# Substitutions in a minibinder against a LarC family protein

The starting design is a 91-residue minibinder modelled against a LarC family nickel insertion protein from Bacillota.

Target sequence: MDLYFEMYSGIAGDMTIGALLDLGASQEKLIEAIDSLGIDGYKLVFDRALKSGIDAYNFDVILESENHDENHSNIHEDHNHNHDHNHEHNHEHSHDHHHHHDHNHNHDHDHHSHSHVHRNISDIEKIIKGSDVLSEKVKKDALGIFDIIAEAESKAHGVDKSEVHFHEVGAIDSIIDIVGVTVLLEDLGVENIYFSKLFEGCGMQKCAHGYMPIPVPAVANILKDSNISLNIIDDYGEHVTPTGAAIVKYFSTGENIKEFAIKKIGLGAGNKDFEKSTNVLRVMEIENPKKKA

Starting design: RRRRRFSSSFEYESPSGTTRRMDASYDRDRDRLSLRITGSTYENRYEFDGFDLDDDDDRDAVFRFIVRYLRRYQPRIVLDAFLRFVRRVAR

All structures here are computed, and every gain, loss or lack of change is an estimate rather than a measurement.

The binder's fourth strand pairs through backbone hydrogen bonds with the target strand running from Leu44 to Leu50. Its first helix lies against target Arg48 and Leu50, and its Arg20 reaches target Glu28.

## Tyr42Phe

Binder Tyr42, on the pairing strand, rests against target Ile31, Leu44 and Phe46. The variant is predicted to bind better and becomes the running best. Phenylalanine keeps all three contacts, so shedding the hydroxyl probably suits this nonpolar patch.

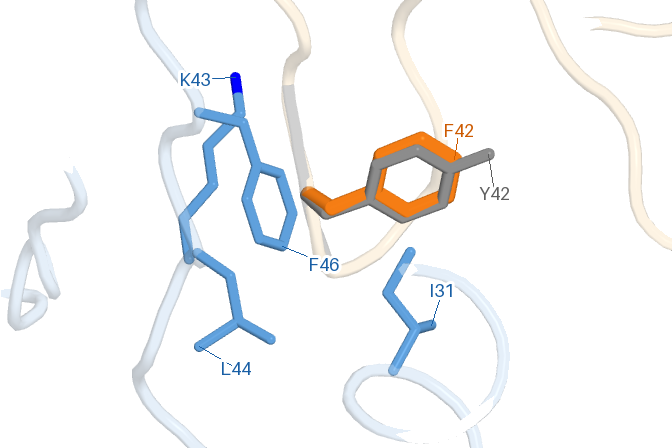
Tyr42Phe near target Ile31, Leu44 and Phe46, with the old side chain gray, the new one orange and target residues blue. Each close-up shows one of several predicted models, with close polar atoms joined by dashes; the description keeps to bonds found in a majority of the models.

## Arg20Val

Binder Arg20, on the second strand, forms a salt bridge with target Glu28. The models suggest that Arg20Val renders the binder far less potent, and it is dropped. No reliable binding position emerges. Short, uncharged valine cannot replace the bridge, which may help orient the binder.

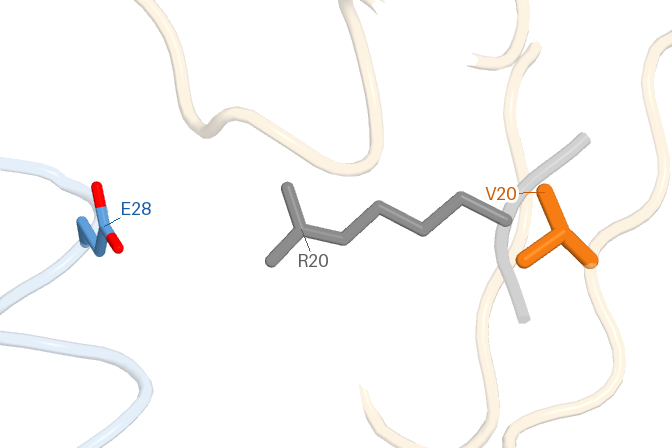
Arg20Val with target Glu28.

## Arg45Ile/Tyr46Trp/Phe48Trp/Tyr69Leu

On the pairing strand, binder Arg45 contacts target Val45 and Asp47, Tyr46 grazes target Arg48, and Phe48 meets target Leu50. Binder Tyr69, on the first helix, hydrogen-bonds to target Arg48. The combination is a large predicted loss and is discarded. The complex cannot be modelled with confidence. Two bulky tryptophans might crowd the interface, but no substitution can be singled out.

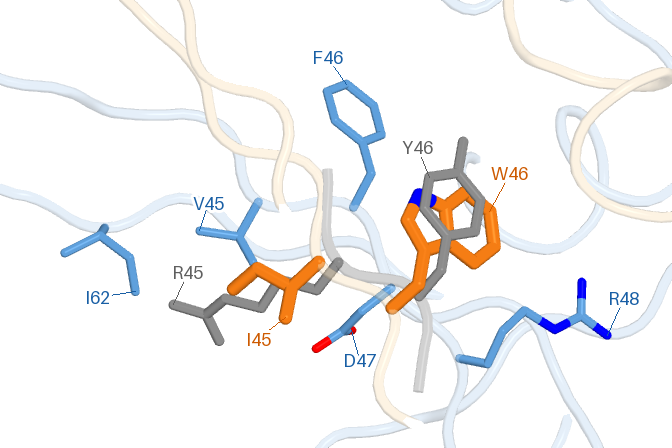
Arg45Ile and Tyr46Trp near target Val45, Phe46, Asp47 and Arg48.

## Phe42Met/Asn44Ser

Binder Phe42 fills the nonpolar patch, while Asn44 hydrogen-bonds to target Gln27 and touches target Phe46. Grafting this pair onto the running best improves its predicted grip, and both are kept. Met42 retains only the Ile31 contact and Ser44 only the hydrogen bond, while binder Tyr46 settles against target Arg48. A flexible side chain beside a small one may let the strand seat better, though their contributions are not separated.

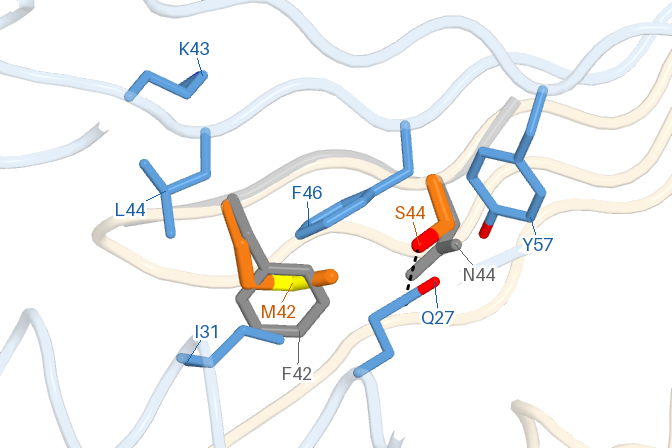
Phe42Met/Asn44Ser near target Gln27, Ile31, Leu44 and Phe46.

## Glu47Ala

Binder Glu47 makes backbone hydrogen bonds with target Arg48 and Leu50. The modelled variant engages the target about as strongly as the running best and is not adopted. Alanine keeps both bonds and touches target Ala49, suggesting that the carboxylate adds little.

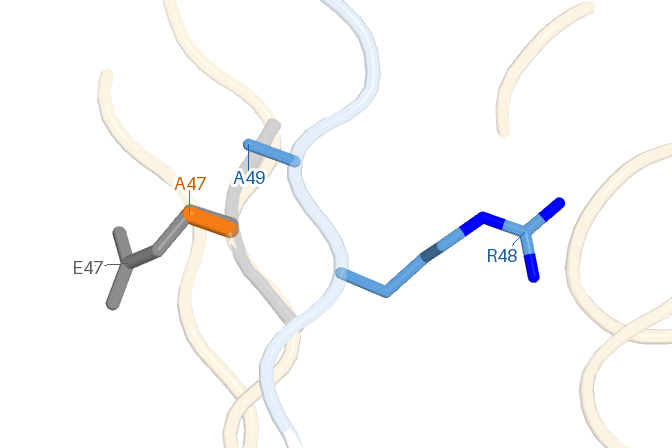
Glu47Ala beside target Arg48 and Ala49.

## Arg45Ile/Phe48Tyr

Binder Arg45 forms a salt bridge with target Asp47 and pairs with the target backbone, while Phe48 contacts target Leu50. This variant is predicted to bind about the same, so the running best stands. The bridge, the Leu50 contact and several backbone bonds disappear, while binder Ser16 meets target Glu32. The contacts do not explain why this costs so little.

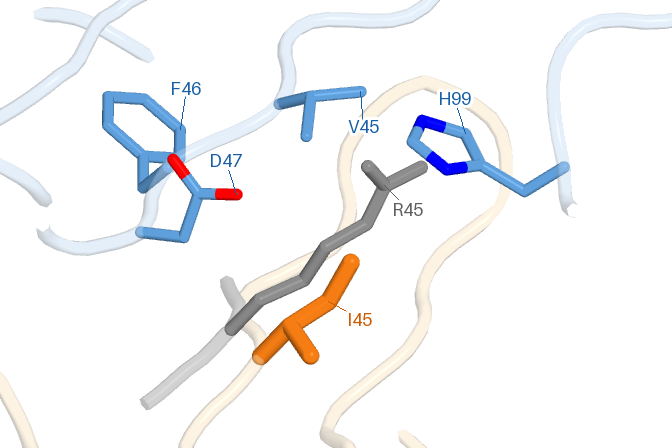
Arg45Ile near target Val45, Phe46 and Asp47.

## Ser14Arg

Binder Ser14, on the first strand, has no lasting target contact. Ser14Arg is expected to leave the binder about equally potent and is set aside. The arginine forms a salt bridge with target Glu28, perhaps redundantly, since binder Arg20 already pairs with that charge.

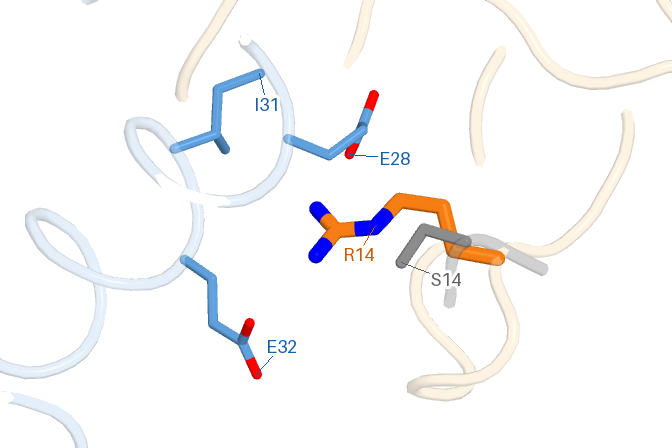
Ser14Arg near target Glu28, Ile31 and Glu32.

## Met42Val/Ser44Gln

Binder Met42 touches target Ile31, and Ser44 hydrogen-bonds to target Gln27. The pair is a large computed loss and is discarded. Both interactions persist and both new residues reach target Phe46, so the contacts do not account for the drop. Branched valine or longer glutamine may fit awkwardly.

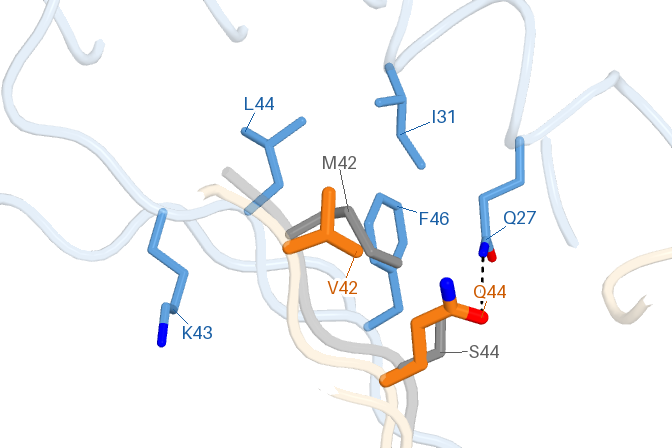
Met42Val/Ser44Gln near target Gln27, Ile31 and Phe46.

## Glu43Tyr/Tyr73Arg

Binder Glu43 pairs with the backbone of target Leu44 and Phe46. Binder Tyr73, ending the first helix, hydrogen-bonds to the target Leu21 backbone and touches target Gln27 and Tyr57. Adding these substitutions loosens the predicted grip, and neither is kept. Tyr43 gains a contact with target Val45, and Arg73 forms a salt bridge with target Asp22. Extra positive charge near target Arg48 could offset these gains, but either substitution may be responsible.

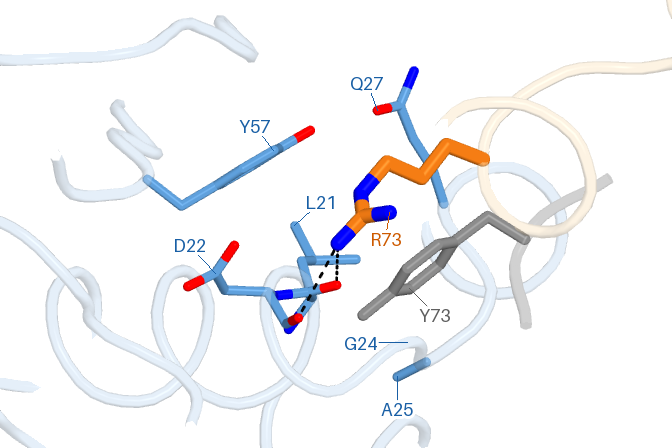
Tyr73Arg near target Leu21, Asp22, Gln27 and Tyr57.

## Tyr73Asp

Binder Tyr73 again starts against target Leu21, Gln27 and Tyr57. The modelled variant engages the target more strongly and becomes the running best. Aspartate trades those contacts for a salt bridge with target Arg48, and binder Gln74 gains a hydrogen bond to target Gln27. A small acid probably suits this spot beside arginines on both chains.

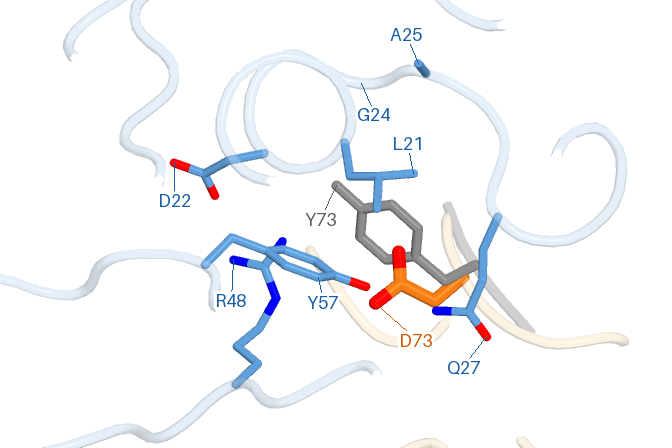
Tyr73Asp near target Leu21, Gln27, Arg48 and Tyr57.

## Phe51Tyr/Ile77Asp

Binder Phe51, in a loop, leans on target Leu50, while Ile77, on the second helix, makes no consistent target contact. Predicted binding is about the same, and the pair is not adopted. Tyr51 keeps the Leu50 contact and Asp77 stays clear of the target. Binder Asp73 loses its salt bridge, suggesting that the bridge alone does not explain the earlier gain.

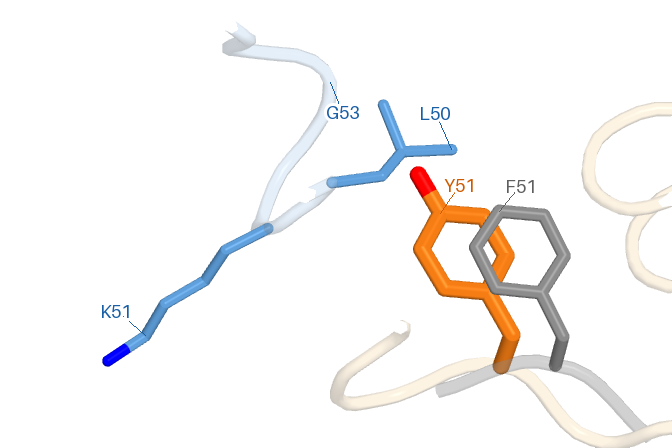
Phe51Tyr near target Leu50, Lys51 and Gly53.

## Glu47Val

Binder Glu47 still bonds to target Arg48 and Leu50 through its backbone. Glu47Val leaves computed potency essentially unchanged, so the running best stands. Valine preserves both bonds, as alanine does, again implying that the side chain matters little.

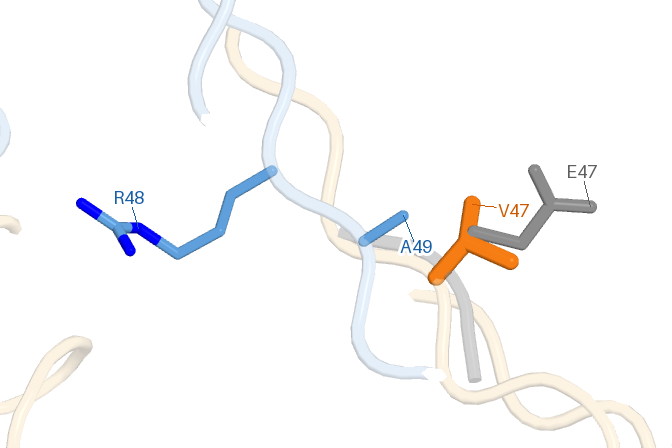
Glu47Val beside target Arg48 and Ala49.

## Ser44Tyr/Phe48His/Phe65Val/Tyr69Leu

Binder Ser44 bonds to target Gln27 and Phe48 touches target Leu50. On the first helix, binder Phe65 covers target Arg48 and Leu50, and Tyr69 contacts target Arg48. The set is a predicted loss and is dropped. The binder shifts: Tyr44 trades the hydrogen bond for contact with target Phe46, His48 and Val65 disengage, and Leu69 stays on target Arg48. Lost aromatic packing plausibly contributes, although no substitution is isolated.

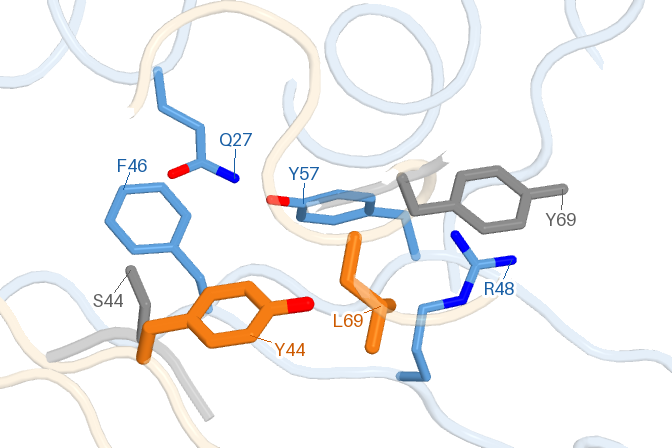
Tyr69Leu and Ser44Tyr near target Gln27, Phe46 and Arg48, with the old binder overlaid on the new pose.

## Arg36Thr/Glu43Val/Glu47Val/Phe51Tyr

Binder Arg36, on the third strand, has no stable target contact. Binder Glu43 and Glu47 pair with the target backbone, and Phe51 touches target Leu50. Grafting all four onto the running best improves its predicted grip, and they are kept. Thr36 stays clear, both valines preserve the pairing, and Val43 meets target Val45. Tyr51 adds contact with target Lys51 and a hydrogen bond to the target Gly53 backbone. Valine's preference for strands may help, but Glu47Val alone is neutral and the credit cannot be assigned.

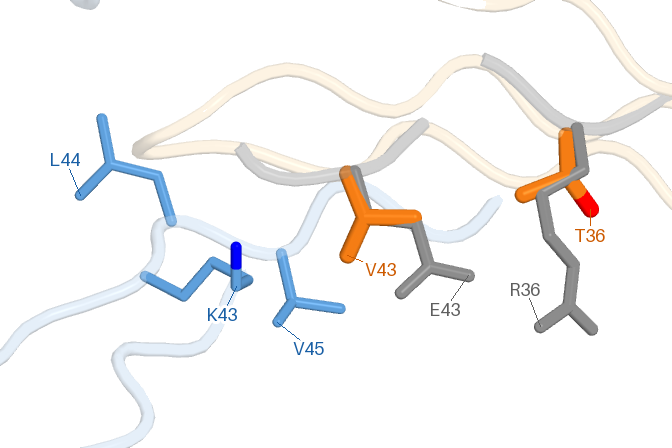
Glu43Val and Arg36Thr with target Lys43, Leu44 and Val45.

## What the predictions favor

The best design carries Arg36Thr/Tyr42Met/Glu43Val/Asn44Ser/Glu47Val/Phe51Tyr/Tyr73Asp. It is predicted to bind far better than the start, with a confidently modelled interface.

Final design: RRRRRFSSSFEYESPSGTTRRMDASYDRDRDRLSLTITGSTMVSRYVFDGYDLDDDDDRDAVFRFIVRYLRRDQPRIVLDAFLRFVRRVAR

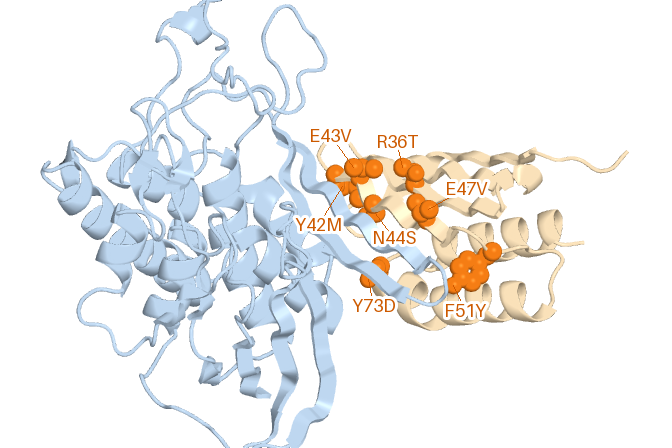
The final complex, with the target pale blue, the binder pale orange and side chains that differ from the start as orange spheres.

The predictions favor a binder strand paired along target Leu44 to Leu50, with binder Arg20 retained opposite target Glu28. On the binder, the best combination has nonpolar methionine at 42 against target Ile31, small polar serine at 44 for target Gln27, and valine at 43 against target Val45. Position 47 tolerates glutamate, alanine or valine. Aromatics at binder positions 46, 48, 51, 65 and 69 cover target Arg48 and Leu50. Aspartate is favored at binder position 73, although its salt bridge is absent from the final model.

The models argue against valine at binder position 20, Met42Val/Ser44Gln, Glu43Tyr/Tyr73Arg, and the combinations that replace several interface aromatics at once. An added salt bridge does not by itself ensure stronger predicted binding.